# Fitting a minibinder to the loops and short helices of NusA

How does a small helical protein grip a surface with so few large side chains to hold? The site studied here, on the probable transcription termination protein NusA, is rich in glycine and proline. It mixes exposed backbone with nonpolar patches and acidic groups, so a binder must cover greasy surface while offering partners to the polar atoms it buries.

The target sequence: MGVTLDDDARQYLAAFEDVTGVDGRDCLVTGGDGDDDRHARSNVAVSRSQSRSNSNSNSNSGSGERDRRNGAASAASEKRLLIVVANGRMGEAIGPDGRTVKRFEDRVGMPVRLVEDADDPATFVANALAPAAVYNVTISENEDTVAYVEVADEDRGVAIGSNGRTIEAARRLAERHFDVDDVQLI

The starting design, a 70-residue minibinder: MSEQSKKLKESYKKLSEISGKGEISDADLEFARSSLASLSKFEDELEGDPPMVNRALLLILYIFKRRREQ

Co-folded model of the target and the binder:
Amino acid sequence: MGVTLDDDARQYLAAFEDVTGVDGRDCLVTGGDGDDDRHARSNVAVSRSQSRSNSNSNSNSGSGERDRRNGAASAASEKRLLIVVANGRMGEAIGPDGRTVKRFEDRVGMPVRLVEDADDPATFVANALAPAAVYNVTISENEDTVAYVEVADEDRGVAIGSNGRTIEAARRLAERHFDVDDVQLI
Amino acid sequence: MSEQSKKLKESYKKLSEISGKGEISDADLEFARSSLASLSKFEDELEGDPPMVNRALLLILYIFKRRREQ
Repeated sequence: MGVTLDDDARQYLAAFEDVTGVDGRDCLVTGGDGDDDRHARSNVAVSRSQSRSNSNSNSNSGSGERDRRNGAASAASEKRLLIVVANGRMGEAIGPDGRTVKRFEDRVGMPVRLVEDADDPATFVANALAPAAVYNVTISENEDTVAYVEVADEDRGVAIGSNGRTIEAARRLAERHFDVDDVQLI
Repeated sequence: MSEQSKKLKESYKKLSEISGKGEISDADLEFARSSLASLSKFEDELEGDPPMVNRALLLILYIFKRRREQ
């Protein structure tokens, strides 16, 4: 059974295909209220007027967030759309000057990250960390299925991403598409 | 404006120019690689502009794809 798309994902993928002419295979919304706060309240309903929002607690899952700088209080709360793009079609989806993907970003009102689809988990995981230079991916299937990724030292920051958002997106996609339980940089 | 934000904007302009060329030269590819390394080094410090980082990464991806297909 492949991945399941909800109605919002189907609408984003339809728009992606309309704008870019490229087949999108999956779509996730990531980020959104991505503050790292101490208060975890996910069950508070938005009030009918002016809600007093309870900031939810941050779940720093796994080793994706190595060293968080406590610089700005309000940084990086933007949502990001994650699109899995048909194999071999990434250049077409981006377009020269990035103008094709920018037209799609303008249409959906949020930044977009593209991940190229692949038929095997090692290649897929490498694609999910692009453009970071990946030298090797080894899949270990002992008790858990873990992808161990060798990344060029100078590209580790891009592979992890601000607040770990890139490596966490890779983990989520790898689990969703290939039942890989974790992705770790070695 | 921080120096890293100013540098990102300058790199983005050049990446945009490179992406529109008919042919990606070795020097263009080196610039894209250097830009990637710079983003990797300072990504956590480029507060308040995650969309610009995302756009720069997309342009670098495009340049790499274009070069591979040349």

Every structure here was computed, as was every gain or loss in binding; none was measured. A script chose the mutations, applying each round's set to the best design so far. Mutated positions always belong to the binder.

## Round 1: Leu61His

Leu61, on the binder's third helix, packed against the target's Met90, Ala130 and Pro131. With histidine in place, the binder was predicted to underperform the starting design. His61 kept only Pro131, and its polar ring was probably a poor match for this nonpolar patch.

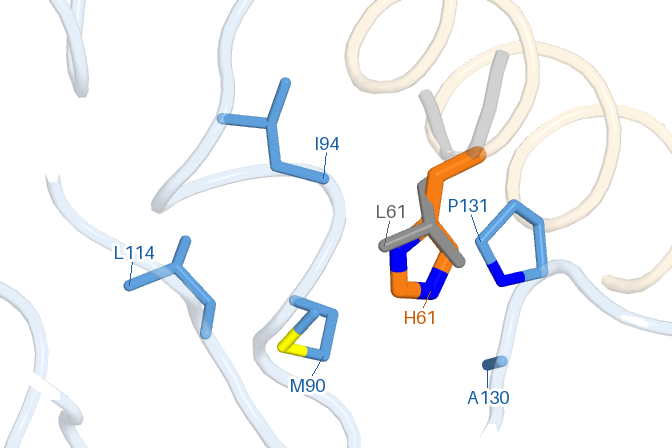
Leu61His near the target's Met90, Ile94, Ala130 and Pro131, with the old side chain gray, the new one orange and target residues blue. Each close-up shows one of several predicted models, with close polar atoms joined by dashes; only those that persist from model to model count as bonds in the text.

## Round 2: Pro50Glu/Asn54Trp/Leu61Val/Tyr62Ser

Along with Leu61, this round changed three more third-helix residues. Pro50 had no steady target contact, Asn54 hydrogen-bonded to the target's Glu105 and Val112 backbone, and Tyr62 lay across its Gly91, Ile94, Gly95 and Pro96. The variant came out as likely much looser than the starting design. No reliable pose emerged. Losing hydrogen bonds and packing together could explain that, but no single mutation can be blamed.

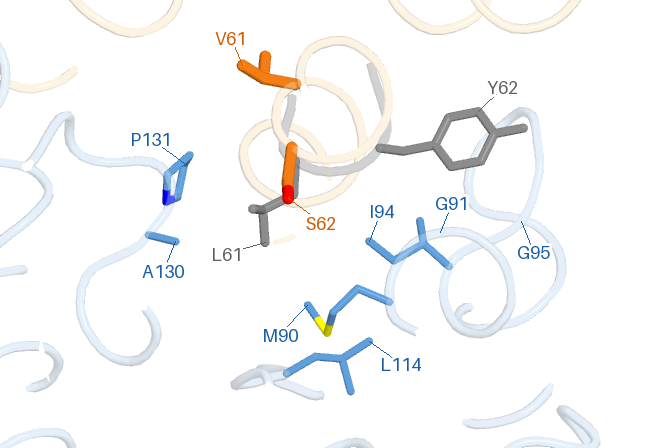
Tyr62Ser and Leu61Val laid onto the earlier pose, near the target's Met90, Gly91, Ile94 and Pro131.

## Round 3: Ser16Asn

Ser16, on the first helix, hydrogen-bonded to the target's Asp97. Once asparagine was in the sequence, predicted affinity was lower. Asn16 only grazed Asp97, although the binder's Gly20 backbone gained a bond to it. The short hydroxyl probably fitted this spot better than a longer amide.

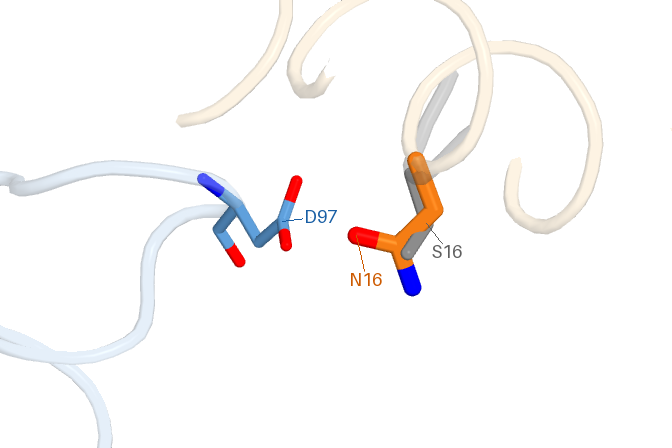
Ser16Asn beside the target's Asp97.

## Round 4: Glu43Leu

Glu43, on the second helix, rested against the target's Gly161 and Ser162 and hydrogen-bonded to the latter's backbone. With leucine in place, the binder was predicted to outperform the starting design by a wide margin, and it became the best design so far.

Leu43 packed against the target's Gly157 and Val158. Elsewhere, the binder's Arg33 formed salt bridges with Glu154 and Asp155, and its Asp49 met the target's Arg80. Removing a negative charge near an acidic stretch, while covering nonpolar surface, plausibly let this helix sit better.

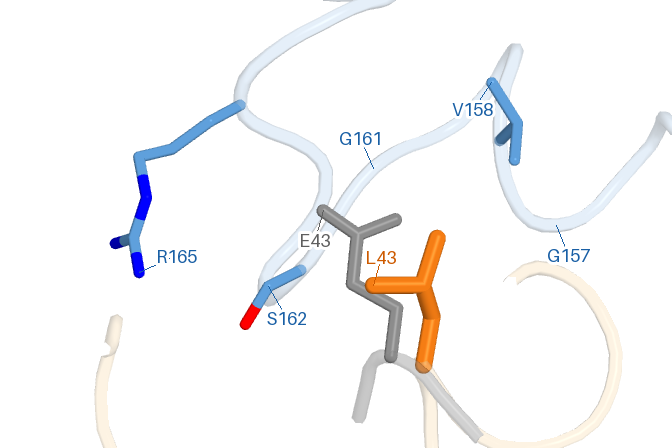
Glu43Leu among the target's Gly157, Val158, Gly161 and Ser162.

## Round 5: Arg33Ser/Leu57Asp

Arg33 held those new salt bridges, while Leu57, on the third helix, packed against the target's Pro131 and Val158. Binding was computed to be far weaker than for the best design so far, and the complex could not be modelled with confidence. The pair removed a positive charge near acids and put a carboxylate against nonpolar surface; either could have hurt.

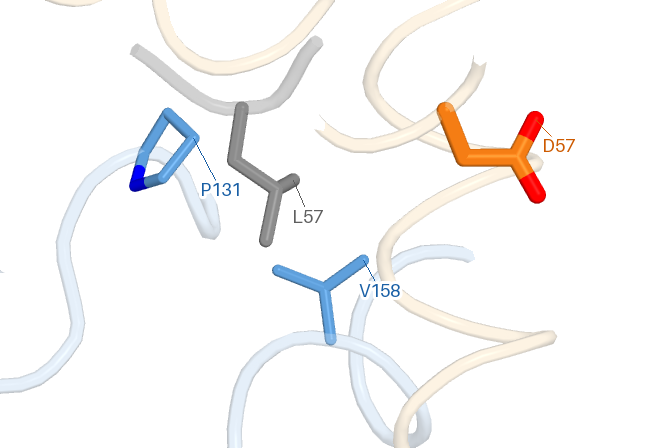
Leu57Asp laid onto the earlier pose, beside the target's Pro131 and Val158.

## Round 6: Leu36Arg/Leu43Thr

On the second helix, Leu36 touched the target's Pro131, Asp155 and Val158, and Leu43 covered Gly157 and Val158. Once both mutations were in, predicted affinity was about unchanged, and neither was kept.

Arg36 packed on Pro131 and Asp155, hydrogen-bonding to the former's backbone and forming a salt bridge with the latter. Thr43 made only glancing contact, and the binder's Arg33 lost its salt bridges. Gains and losses may have cancelled.

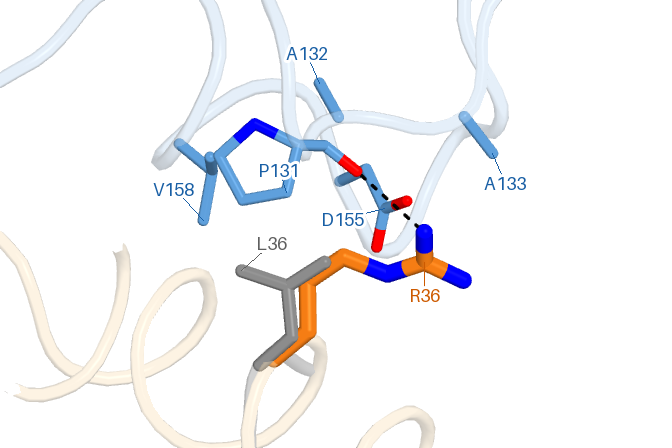
Leu36Arg near the target's Pro131, Asp155 and Val158.

## Round 7: Phe64Val

Phe64, late in the third helix, leaned on the target's Pro131. With valine in place, the binder was expected to match the best design so far, which stayed as it was. Val64 had no steady target contact, suggesting that the ring had contributed little.

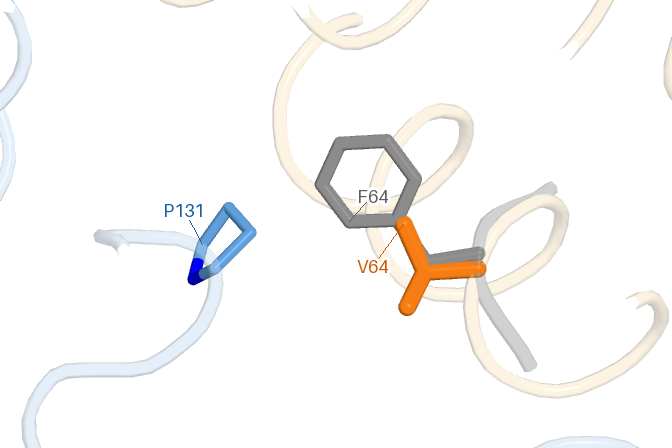
Phe64Val beside the target's Pro131.

## Round 8: Asn54Asp/Leu58Glu/Ile60Phe/Tyr62Gln

Besides the hydrogen-bonding Asn54 and the broadly packed Tyr62, this round replaced Leu58, which touched the target's Ile94 and Leu114, and Ile60, which touched Pro131. The variant was judged likely much looser, and no dependable pose was found. Asp54 would face the target's acidic Glu105 and Glu58 a nonpolar patch, though the effects cannot be separated.

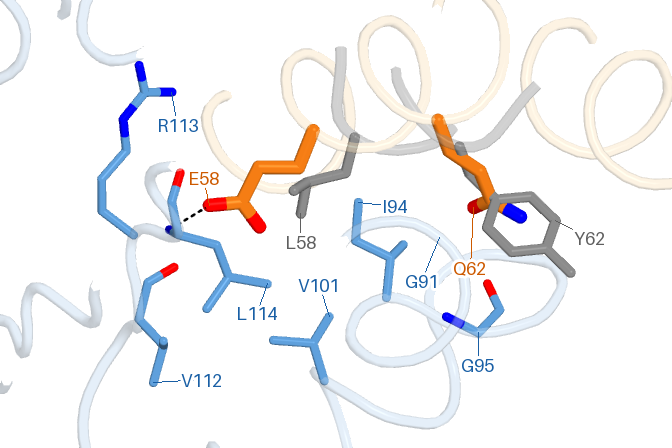
Leu58Glu and Tyr62Gln near the target's Gly91, Ile94, Val101 and Leu114.

## Round 9: Ser19Lys/Leu59Met

Both original residues met the target's Asp97: Ser19, on the first helix, bonded to its backbone, and Leu59, on the third, packed against it. Once the pair was replaced, predicted affinity fell.

The binder adopted a different pose, with Lys19 brushing the target's Pro131, Asp155 and Val158, and Met59 brushing Pro131. The longer side chains may not have fitted around Asp97.

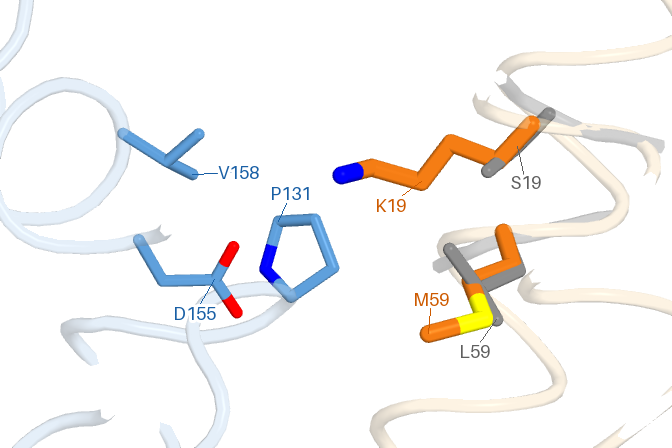
Ser19Lys and Leu59Met near the target's Pro131, Asp155 and Val158, with the old binder laid onto the new pose.

## Round 10: Asn54Leu

This time Asn54, with its bonds to the target's Glu105 and Val112 backbone, changed alone. With leucine in place, the binder was predicted to underperform the best design so far by a wide margin, and its pose became uncertain. Leucine is similar in size but its side chain cannot hydrogen-bond, so the amide's polar interactions probably mattered.

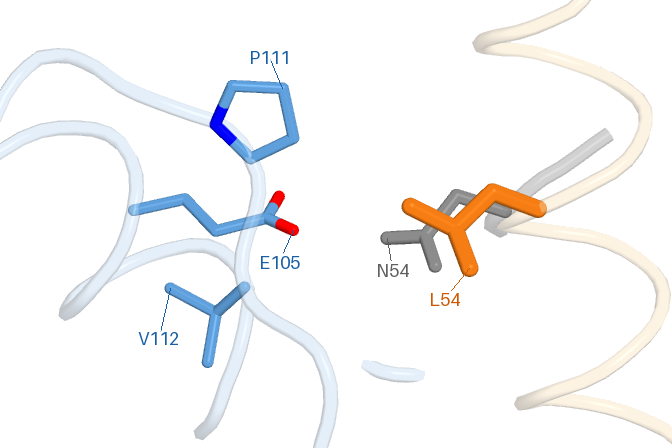
Asn54Leu laid onto the earlier pose, near the target's Glu105, Pro111 and Val112.

## Round 11: Gly20Lys/Leu61Ile

Gly20, on the first helix, had no steady target contact, while Leu61 now packed against the target's Met90, Ile94 and Pro131. The variant emerged as likely tighter and became the best design so far.

Lys20 lay against the target's Asp97, and Ile61 retained Ile94 and Pro131. Lysine brought positive charge near an acid, and isoleucine, unlike the earlier histidine, kept position 61 nonpolar. Either could account for the gain.

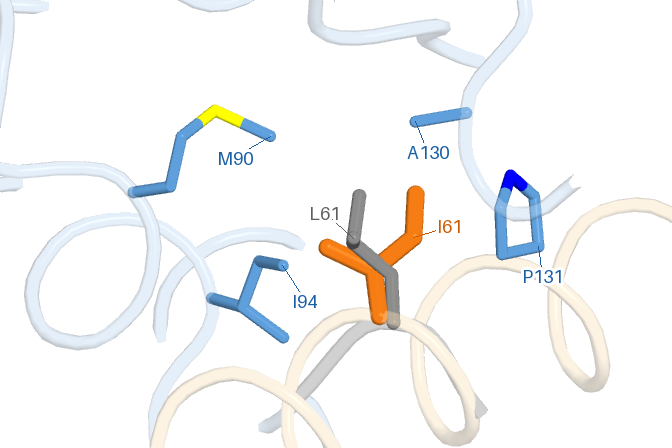
Leu61Ile among the target's Met90, Ile94, Ala130 and Pro131.

## Round 12: Leu8Phe/Gly48Glu/Leu57Gln/Leu58Asn

Leu8, on the first helix, had no steady target contact, and Gly48, on the second, bonded through its backbone to the target's Ser162. Leu57 packed on the target's Pro131 and Val158, and Leu58 on Ile94, Val101 and Leu114. Once all four mutations were in, predicted affinity was higher, and all were carried forward.

Phe8 and Glu48 made no lasting target contact, while Gln57 and Asn58 only skimmed the surface. The binder's Leu39 and Glu47 gained packing on Val158 and Ser162, respectively, but Asn54 lost its Val112 bond. These contacts do not readily explain the improvement.

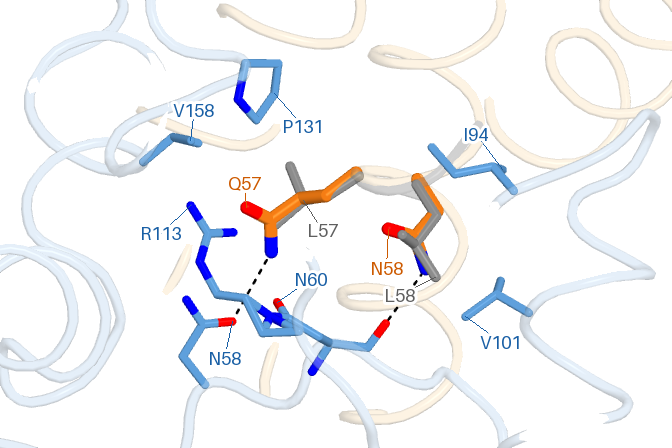
Leu58Asn and Leu57Gln near the target's Ile94, Val101, Arg113, Pro131 and Val158.

## Round 13: Leu39Ile/Asn58Gln/Phe64Glu/Lys65Glu

Leu39 packed on the target's Val158, Asn58 skimmed Ile94 and Val101, Phe64 leaned on Pro131, and Lys65 formed a salt bridge with Glu116. With these mutations in place, the binder was predicted to underperform the best design so far.

Gln58 packed on Ile94 and bonded to the Val112 backbone, but Ile39 barely reached Val158 and Glu64 lost contact. Glu65 touched Gly91 and sat close to Glu116, turning attraction into likely repulsion. That is a plausible cause, though the binder's Asn54 also lost its Glu105 bond.

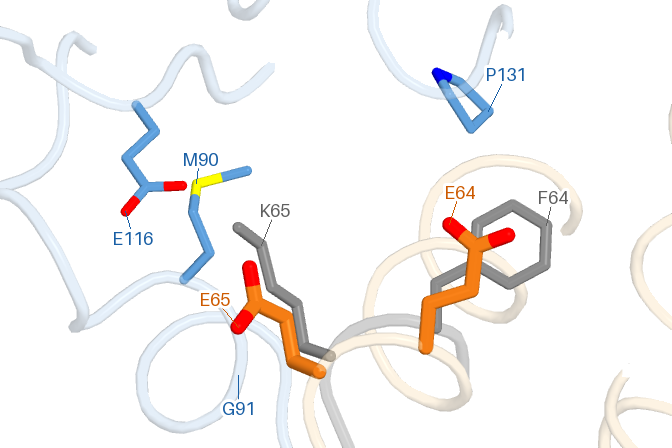
Lys65Glu and Phe64Glu near the target's Gly91, Glu116 and Pro131.

## Round 14: Leu43Phe/Val53Ile/Asn54Ile/Phe64Leu

Leu43 by now packed against the target's Gly161 and Ser162, Val53 had no steady contact, Asn54 bonded to Glu105, and Phe64 touched Pro131. The variant was computed to be looser than the best design so far.

Phe43 kept the same partners, Ile53 stayed off the target, and Leu64 only grazed Pro131. Ile54 traded its hydrogen bond for packing on the target's Arg80 and Pro111. As in round 10, a nonpolar residue here may have been costly, although this round did not isolate it.

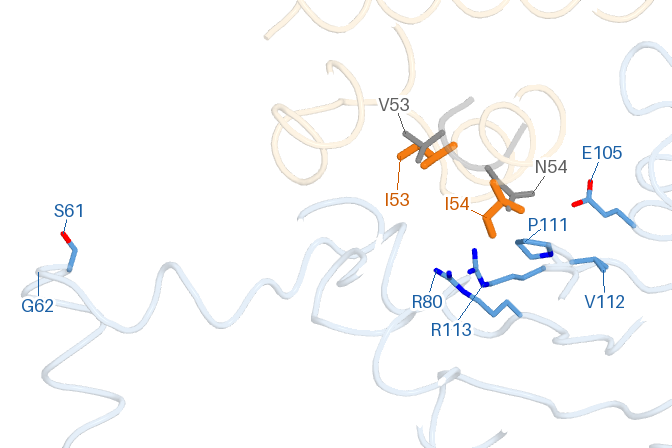
Asn54Ile and Val53Ile near the target's Arg80, Glu105 and Pro111.

## Round 15: Ser40Arg/Pro50Phe/Leu59Ala/Lys65Arg

Ser40, on the second helix, nestled against the target's Glu154, Asp155, Gly157 and Val158, hydrogen-bonding to their backbone. Pro50 had no steady contact, Leu59 touched Asp97, and Lys65 paired with Glu116. Once these mutations were in, predicted affinity dropped sharply, and no convincing pose remained. Arginine was probably too large for serine's niche, but the other changes may have contributed.

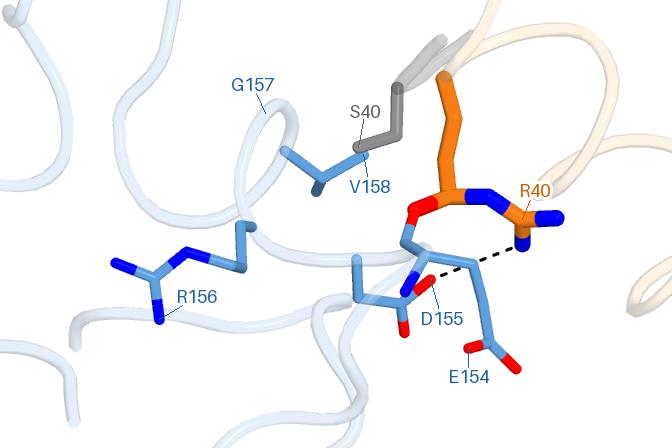
Ser40Arg against the target's stretch from Glu154 to Val158.

## Round 16: Ser19Ala/Ser40Gly

Both serines bonded to target backbone, Ser19 at Asp97 and Ser40 in the niche just described. With alanine and glycine in place, the binder was predicted to underperform the best design so far.

Ala19 still bonded to Asp97, backbone to backbone, whereas Gly40 made only faint contact with Gly157 and Val158. The binder's Leu39 also lost Val158. Position 40 therefore looked the likelier cause, especially as glycine can destabilize a helix.

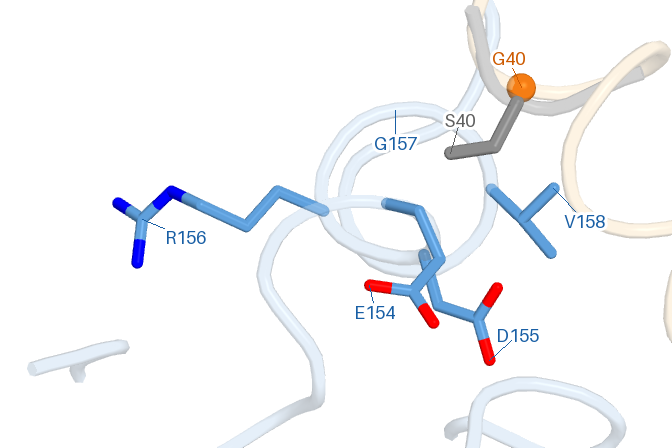
Ser40Gly beside the target's stretch from Glu154 to Val158.

## Round 17: Asp44Ser/Pro51Leu/Asn58Gln/Tyr62Phe

Asp44 grazed the target's Ser162, Pro51 had no steady contact, Asn58 skimmed Ile94 and Val101, and Tyr62 covered Gly91, Ile94, Gly95 and Pro96. The variant came out as likely much looser and was set aside.

Ser44 lost contact, as did the binder's Glu47, but Leu51 packed on the target's Pro111, Gln58 packed on Ile94 and Val101, and Phe62 kept tyrosine's partners. The contacts do not explain so large a loss.

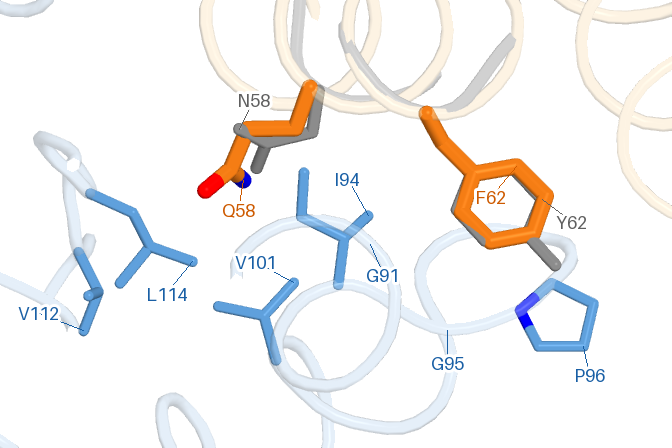
Tyr62Phe and Asn58Gln near the target's Gly91, Ile94, Pro96 and Val101.

## The final design

The best design overall came from round 12 and carried Leu8Phe/Gly20Lys/Glu43Leu/Gly48Glu/Leu57Gln/Leu58Asn/Leu61Ile. It had a confidently modelled interface and was predicted to bind far better than the start.

Its sequence: MSEQSKKFKESYKKLSEISKKGEISDADLEFARSSLASLSKFLDELEEDPPMVNRAQNLIIYIFKRRREQ

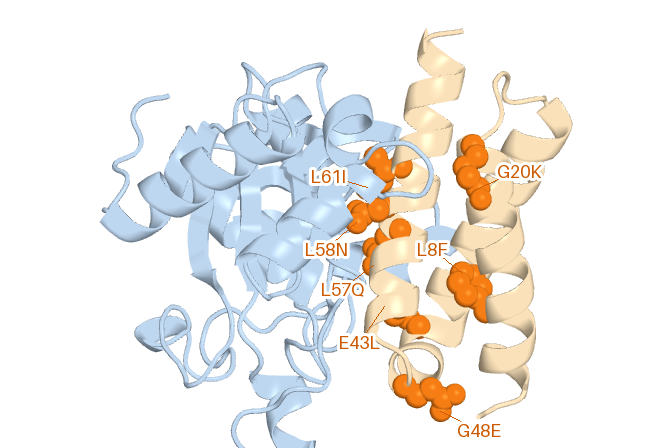
The final complex, with the target pale blue, the binder pale orange and side chains that differ from the start as orange spheres.

## What this target wants from a binder

The clearest evidence came from single mutations. The predictions favored leucine over glutamate at binder position 43, asparagine at 54 facing the target's Glu105, and serine at 16 facing Asp97. At 61 they favored an aliphatic side chain, leucine or isoleucine, against the target's patch around Ile94 and Pro131. Position 64 tolerated shrinking to valine.

Combined mutations gave more tentative support to the binder's Ser40 against the backbone from Glu154 to Val158, Tyr62 over the glycine-rich surface near Ile94, and Lys65 beside Glu116. Ser19, Lys20 and Leu59 completed the grip around the target's Asp97. Neutral amides were accepted at 57 and 58, whereas variants carrying acids there fared poorly.

Overall, the predictions favored small polar side chains where the target offered hydrogen bonds and nonpolar ones over its greasy patches. They argued against nonpolar replacements at 54, histidine at 61 and, less firmly, bulk at 40 or negative charge beside the target's acids.